Binder mutations against a polymerase beta nucleotidyltransferase domain-containing protein

The target is a bacterial polymerase beta nucleotidyltransferase domain-containing protein.

Target sequence: MSKFGLKAEVIEQMNNVFSRFKNIEKVLIYGSRAKGNFRYNSDIDLSLLGAISYNDLLKIEMQLDDLLLPYKIDLSVFEKIENEDLKEHIRRVGKVFAC

Starting binder sequence: SLRAEAERVFSLIMEAETGEELREALKEFRNFFFNFVAGLFGLSPDDKRLADYSSEAYLNALIEAGPLAQYVYGLKRAAVEKLKRIEASQ

Modelled complex:
């Protein structure tokens, strides 16, 4: 029932937020939760694929905050990442988190 | 102190004039908020037992913390209003 060390209910709540933004093409999870070496309090490292403005990113973050989850969520817009090594890392190890 | 840190975050939110500045202020808010809520459960922010609490348990702890929690929650509301003003100016 859980993926990435997260309860199904947590994933469903987060995906409900993402579904409100039609310009999100895909959400990738990476980092320790994608690799399987996470701790219970590990960050949720996510990268959004799509034409997402900074204002949209902020709205998404605010709505995730409203869920009052006991996790720190690190959110980025994939195409705005300047570090190419990080982008290639995400491409290689990233797993689909949402739609 | 918690109050001094909350006041610093409030100032960052109110001083933001761009989406980027507001996003940076909210990163500061999230760090403060996570530490504040962990403290309400009597735990360090690194304690794995935090993952056992539901969003409902988090909300109930905030309600029971009273006026300080209401002030912290108000910082979130101020950020929402700030984003609306930034969008209107673009």
């Amino acid at each position: 029932m859980s993926k990435f060390g997260l309860k199904a209910e947590v994933i469903e709540q987060m995906n409900n937020v993402f579904s409100r933004f039609k310009n999100i093409e895909k959400v990738l999870i990476y980092g320790s939760r994608a690799k399987g070496n996470f701790r219970y309090n590990s960050d949720i490292d996510l990268s959004l694929l799509g034409a997402i403005s900074y204002n949209d990113l902020l709205k998404i973050e605010m709505q995730l905050d409203d869920l009052l989850l006991p996790y720190k969520i690190d959110l980025s817009v994939f195409e705005k990442i300047e570090n190419e090594d990080l982008k290639e890392h995400i491409r290689r190890v990233g797993k689909v988190f949402a739609c | 102190s918690l109050r001094a840190e909350a006041e610093r975050v409030f100032s960052l939110i109110m001083e933001a004039e761009t989406g980027e500045e507001l996003r940076e202020a909210l990163k500061e808010f999230r760090n403060f908020f996570f530490n504040f809520v962990a403290g309400l459960f009597g735990l360090s922010p690194d304690d794995k037992r935090l993952a056992d609490y539901s969003s409902e348990a988090y909300l109930n702890a905030l309600i029971e913390a009273g006026p300080l929690a209401q002030y912290v929650y108000g910082l979130k509301r101020a950020a929402v209003e700030k984003l609306k003003r930034i969008e209107a100016s673009q």

Nothing here rests on measurement; every structure and outcome is a computed prediction.

1. In the starting binder, our first reference, R30 on helix 2 forms salt bridges with target E61 and D65, while A79 on helix 5 grazes target M62. If we make R30H and A79V, do we lose affinity? Prediction: Yes, computed affinity falls. No reliable pose emerges, but histidine, shorter and mostly neutral, probably cannot keep both bridges.

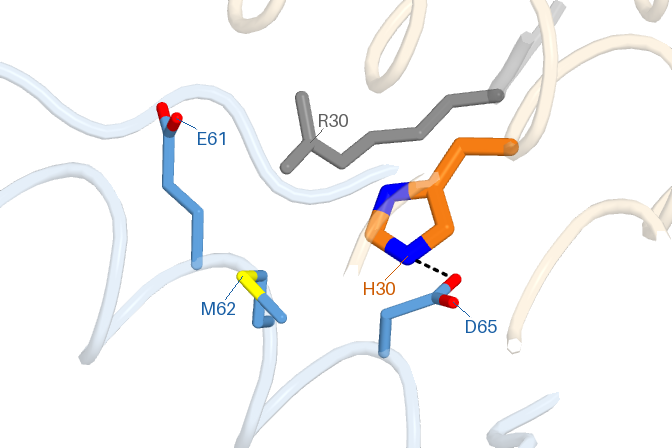
R30H beside target E61, M62 and D65, with the old side chain gray, the new one orange and target residues blue. Each close-up shows one of several predicted models, with close polar atoms joined by dashes; a bond that most other predictions lack is treated as absent in the text.

2. Binder G19 on helix 2 brushes target N55 and L58, and L83 on helix 5 rests against target L58, K59 and M62. Is binding enhanced by G19L with L83D? Prediction: No, modelled binding is diminished. The candidate cannot be placed with confidence, though a carboxylate against that largely hydrophobic patch is a plausible cost.

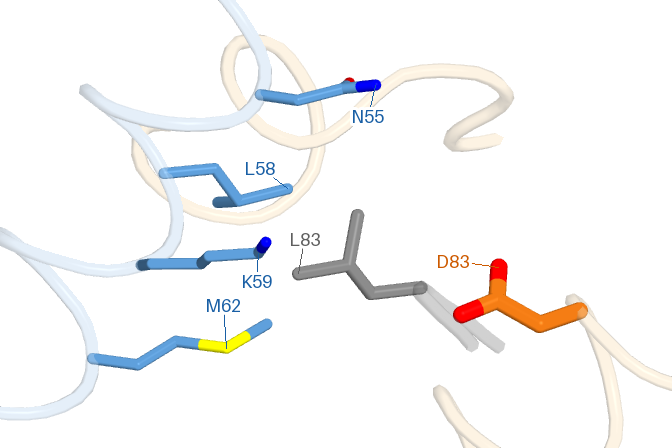
L83D overlaid on the reference pose, with target N55, L58, K59 and M62.

3. Binder R23 on helix 2 lies against target Y54, L57 and L58, pairs with E61 and hydrogen-bonds to the L75 backbone. On helix 3, binder K48 and A51 touch target Y40 and Y71 respectively. Is a candidate with R23I, K48Y and A51V going to bind worse? Prediction: Yes, it is expected to. Its pose is uncertain, but isoleucine cannot supply arginine's polar bonds, which may contribute.

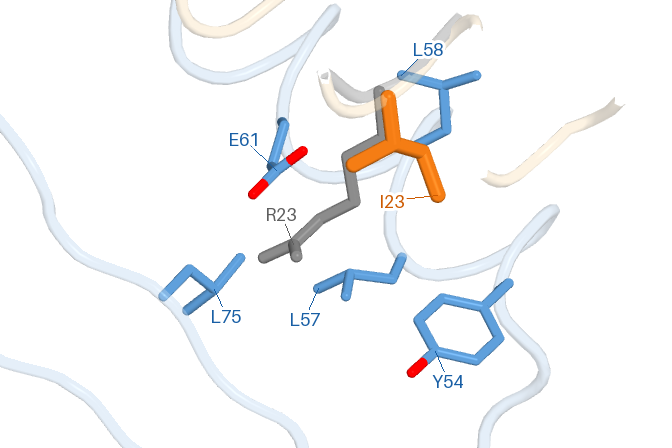
R23I overlaid on the reference pose, with target Y54, L57, L58, E61 and L75.

4. On binder helix 2, F33 meets target L68 and F34 covers target P70, Y71 and K72; binder loop residue D46 skims target N41. What is your verdict on F33M, F34D and D46S: a help, a hindrance, or neither? Prediction: A hindrance. Without a trustworthy pose, we can only suspect that aspartate replaces the ring's broad packing poorly.

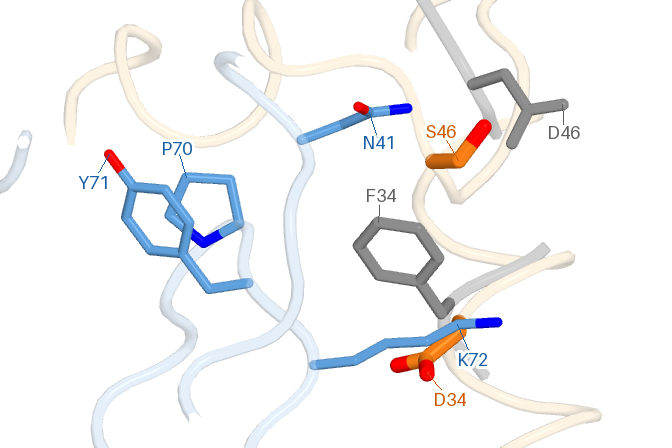
F34D and D46S overlaid on the reference pose, with target N41, P70, Y71 and K72.

5. Binder R23 reaches across target Y54, L57 and L58 to E61, and Y58 on helix 4 leans on target P70. Would you expect R23H and Y58I to destabilise the complex? Prediction: No, it is likely stabilised greatly, and this candidate becomes the reference. H23 keeps target Y54 and L57 and hydrogen-bonds to E61, while I58 touches target L68 as well as P70. Compact side chains may fit better here, though neither mutation can be credited alone.

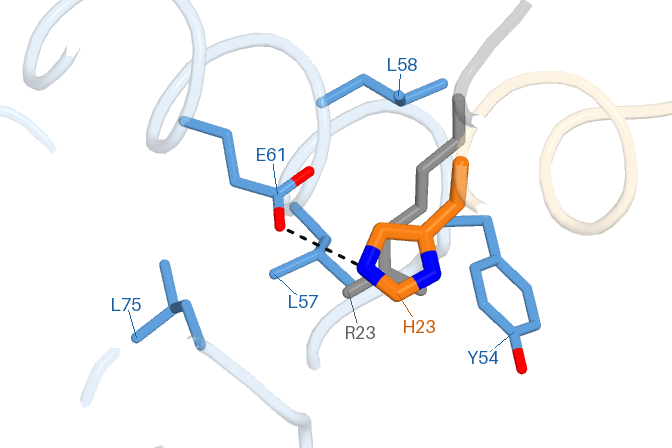
R23H with target Y54, L57, L58, E61 and L75.

6. Binder R30 bridges target E61 and D65, and the terminal Q90 hydrogen-bonds to target N55. If we make R30L and Q90Y, do we lose affinity? Prediction: Yes, computed affinity falls sharply. L30 merely rests against target D65, Y90 hardly reaches N55, and binder F33 and L62 leave target L68. Two acidic groups left without their partner probably explain much of the loss.

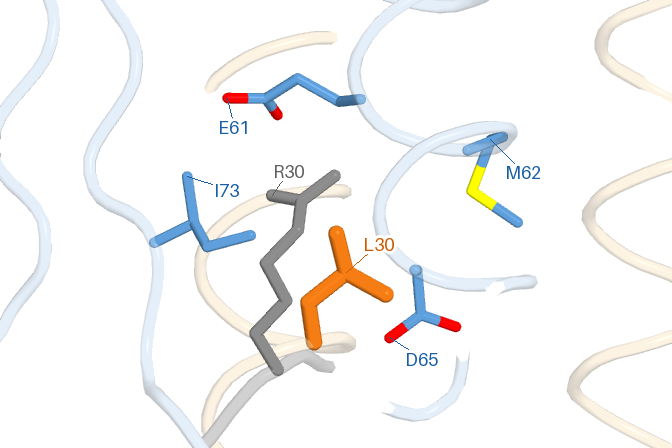
R30L with target E61, M62, D65 and I73.

7. Binder R30 pairs with both target E61 and D65, whereas V37, further along helix 2, has no lasting contact. Is binding enhanced by R30K with V37I? Prediction: No, modelled binding is greatly diminished. K30 keeps the bridge to target E61 and bonds to the I73 backbone but abandons D65; binder I37 stays off the interface. Positive charge alone seems insufficient when D65 loses this partner.

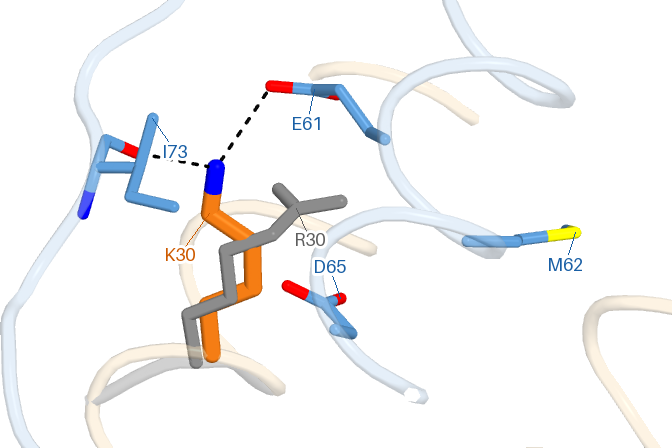
R30K with target E61, M62, D65 and I73.

8. In the reference, binder D46 has a backbone hydrogen bond with target N41, and L50 on helix 3 grazes target P70. Is a candidate with D46E and L50A going to bind worse? Prediction: Yes, it is expected to. A50 settles against target P70 and Y71, but binder A51 loses Y71 and E46 loses N41. Those losses may outweigh the new packing.

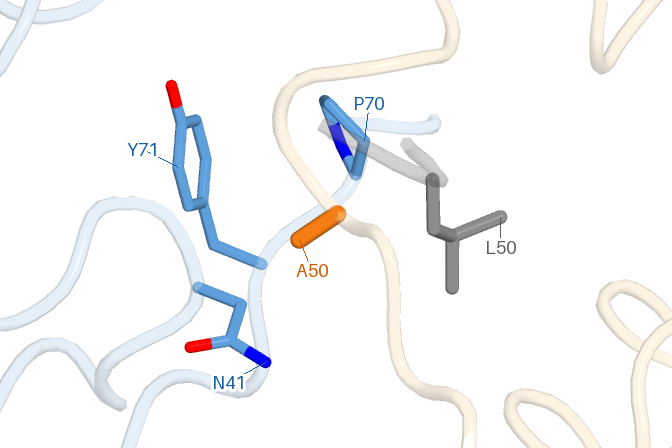
L50A with target N41, P70 and Y71.

9. Binder F29 on helix 2 only brushes target D65, and K48 lies against target Y40. Are F29Y and K48E a help, a hindrance, or neither? Prediction: A help, and both join the reference. Y29 makes no steady contact, but E48 and binder A51 meet target N41, binder D52 meets Y40, and V80 meets M62, although F34 leaves target P70. Helix 3 may sit better against the target loop.

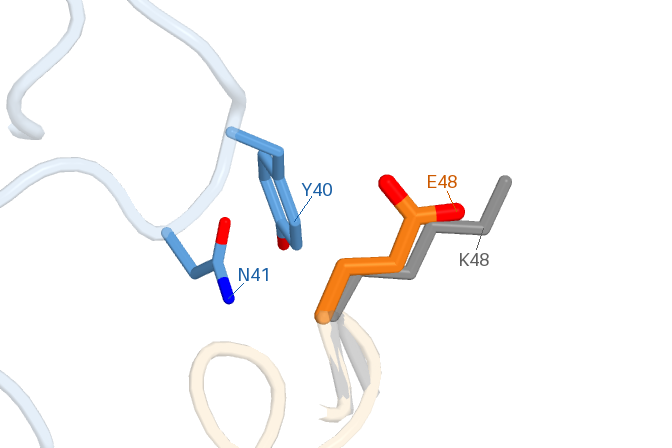
K48E with target Y40 and N41.

10. Binder R30 still holds target E61 and D65, with A79 at the edge of target M62. Would you expect R30K and A79N to destabilise the complex? Prediction: Yes, it is likely destabilised severely. N79 now contacts target M62, while K30 bonds to target E61 and the I73 backbone and touches D65 without a salt bridge. That missing bridge is again a suspect, as is a polar amide beside methionine.

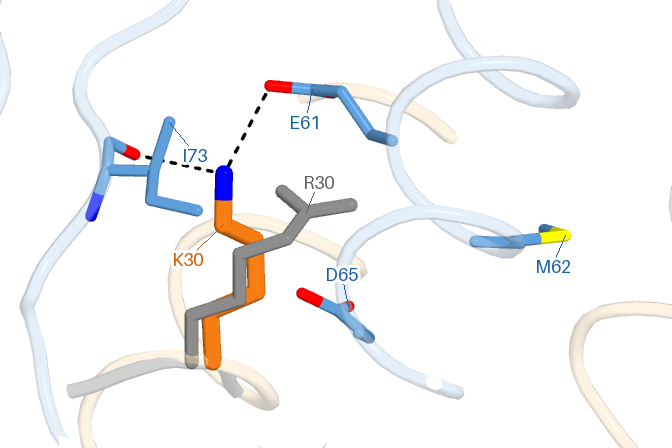
R30K with target E61, M62, D65 and I73.

11. Binder E48 touches target N41, and L59 on helix 4 sits against target L68. If we make E48K and L59P, do we lose affinity? Prediction: Yes, computed affinity falls steeply. K48 returns to target Y40, while binder A51 and D52 lose their contacts with target N41 and Y40. P59 still touches target L68, but proline lacks a backbone NH and probably strains the helix.

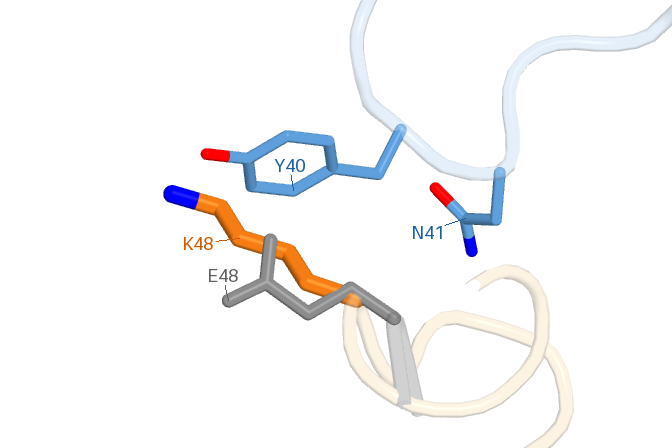
E48K with target Y40 and N41.

12. Binder F34 rests on target Y71 and K72, and S55 on helix 4 adjoins target L68. Is binding enhanced by F34Y with S55I? Prediction: No, modelled binding is much diminished. Both positions keep their partners and I55 adds target L69, while binder A51 loses target N41. The contacts do not explain so large a drop.

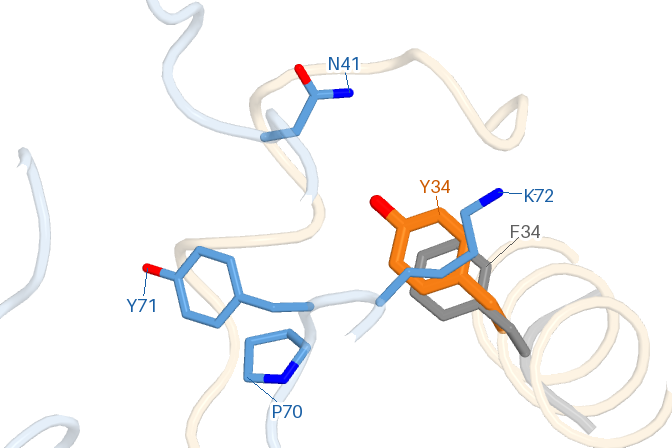
F34Y with target N41, P70, Y71 and K72.

13. Binder I58 nestles against target L68 and P70; E87 on helix 5 touches target N55 and pairs with K59. Is a candidate with I58Q and E87Q going to bind worse? Prediction: Yes, it is expected to bind far worse. Q58 hydrogen-bonds to the target L68 backbone but loses P70, and Q87 bonds to target N55 but loses K59. The new hydrogen bonds apparently cannot repay the lost packing and salt bridge.

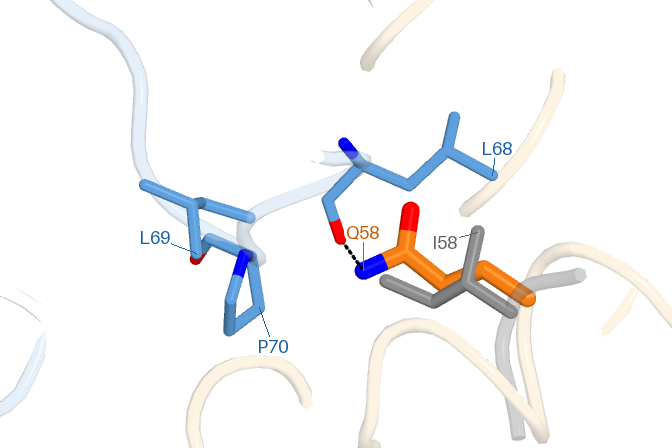
I58Q with target L68, L69 and P70.

14. Binder G19 skims target Y54, N55 and L58. On helix 5, binder K76 touches target M62, bonds to its backbone, and bridges D65 and D66. What is your verdict on G19I with K76N? Prediction: A hindrance. I19 gains packing against target Y54 and N55, but N76 offers only a hydrogen bond to target D66. Losing lysine's reach and charge is the likelier cost.

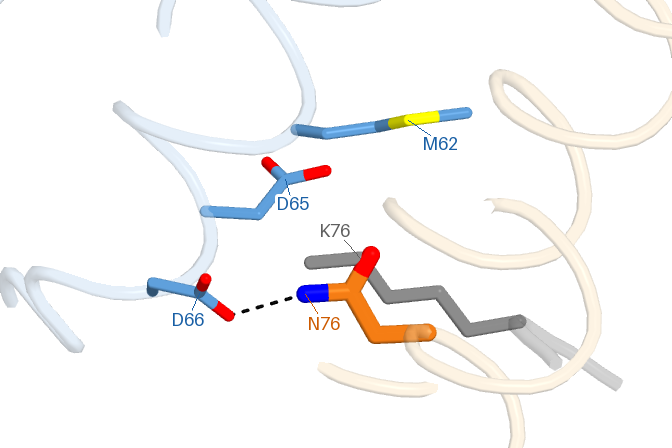
K76N with target M62, D65 and D66.

15. Along binder helix 2, L26 touches target L58, R30 bridges target E61 and D65, and F33 meets target L68. Would you expect L26F, R30K and F33K to destabilise the complex? Prediction: No, it is likely stabilised, and all three enter the reference. F26 spreads across target L58, E61, M62 and D65, and K30 bonds to target E61 and the I73 backbone. K33 bridges target D65, which also gains a hydrogen bond from binder Y29. K33 plausibly supplies the pairing that candidates 7 and 10 lack, though its effect is not isolated.

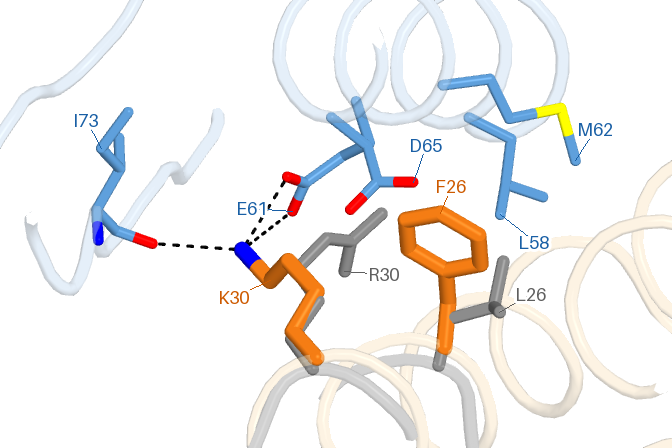
R30K and L26F with target L58, E61, M62, D65 and I73.

16. Binder F34 contacts target Y71 and K72, while P67 on helix 5 has no steady target partner. If we make F34H and P67A, do we lose affinity? Prediction: No, computed affinity is roughly kept, and the reference stands. H34 retains only target K72, and binder A67 remains out of contact. A smaller ring may suffice here.

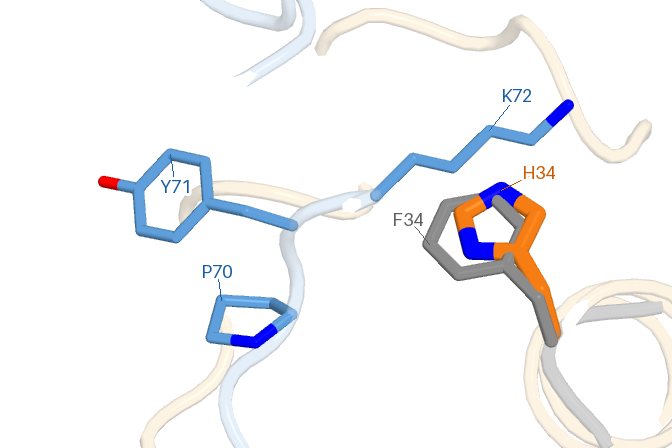
F34H with target P70, Y71 and K72.

17. Binder E20 on helix 2 touches target Y54, D52 on helix 3 hydrogen-bonds to target Y40, and V80 on helix 5 meets target M62. Is binding enhanced by E20L, D52L and V80I? Prediction: No, modelled binding is essentially unaltered, so none is kept. L20 and I80 preserve the packing, while L52 scarcely reaches target Y40. These positions may be tolerant, or small effects may cancel.

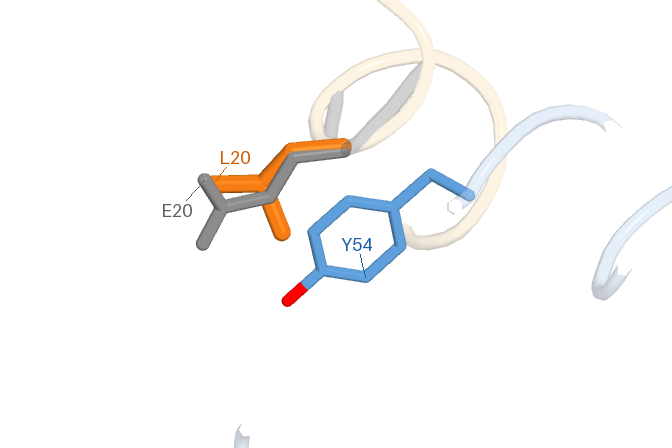
E20L with target Y54.

18. Binder L22 on helix 2 touches target L58, while binder K33 and E87 pair with target D65 and K59 respectively. Is a candidate with L22P, K33Y and E87W going to bind worse? Prediction: Yes, it is expected to bind far worse. No dependable pose results; a proline within a helix and the removal of both charges are plausible causes.

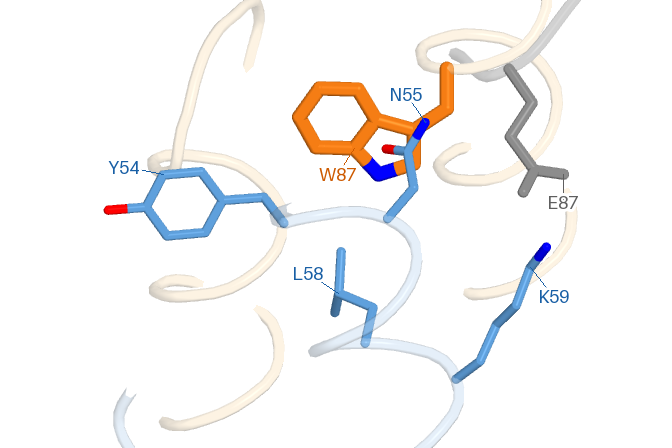
E87W overlaid on the reference pose, with target Y54, N55, L58 and K59.

19. Binder L62 on helix 4 lies against target L68, and K76 engages target M62, D65 and D66. Are L62I and K76I a help, a hindrance, or neither? Prediction: A major hindrance. Neither isoleucine holds a target contact, and binder V80 loses target M62. As in candidate 14, removing the lysine probably costs its salt bridges, here compounded by lost packing.

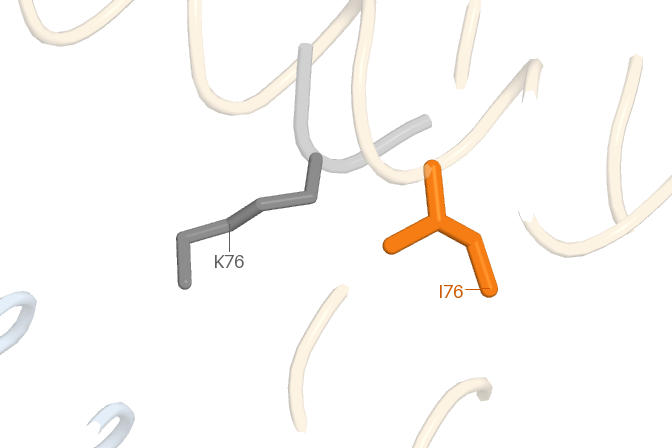
K76I with the reference binder overlaid on the new pose and no target residue near enough to draw.

The best design overall is candidate 15, predicted to bind far better than the start. It carries R23H, L26F, F29Y, R30K, F33K, K48E and Y58I.

Final binder sequence: SLRAEAERVFSLIMEAETGEELHEAFKEYKNFKFNFVAGLFGLSPDDERLADYSSEAILNALIEAGPLAQYVYGLKRAAVEKLKRIEASQ

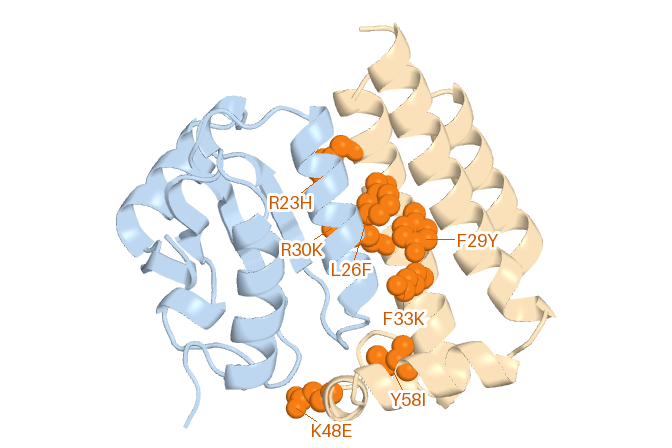
The whole final complex, with the target pale blue, the binder pale orange and side chains that differ from the start as orange spheres.

What, then, does this target want? Because the mutations come in groups, each position's role is an inference. The predictions favor positive partners across target E61, D65 and D66, supplied by binder K30, K33 and K76 and supported by hydrogen bonds from H23 and Y29. Lysine at binder position 30 fares well only alongside F26 and K33; otherwise arginine is favored.

They also favor hydrophobic packing: binder L22, F26, V80 and L83 over target L58 and M62, binder I58, L59 and L62 around target L68, and a ring at binder position 34 beside target K72. At the edges, they favor acidic side chains, with binder E48 pairing with target R39 and E87 with target K59. They disfavor removing salt bridges without replacement, putting aspartate at binder positions 34 or 83, exchanging hydrophobic packing for a polar amide, and introducing proline into the contact helices.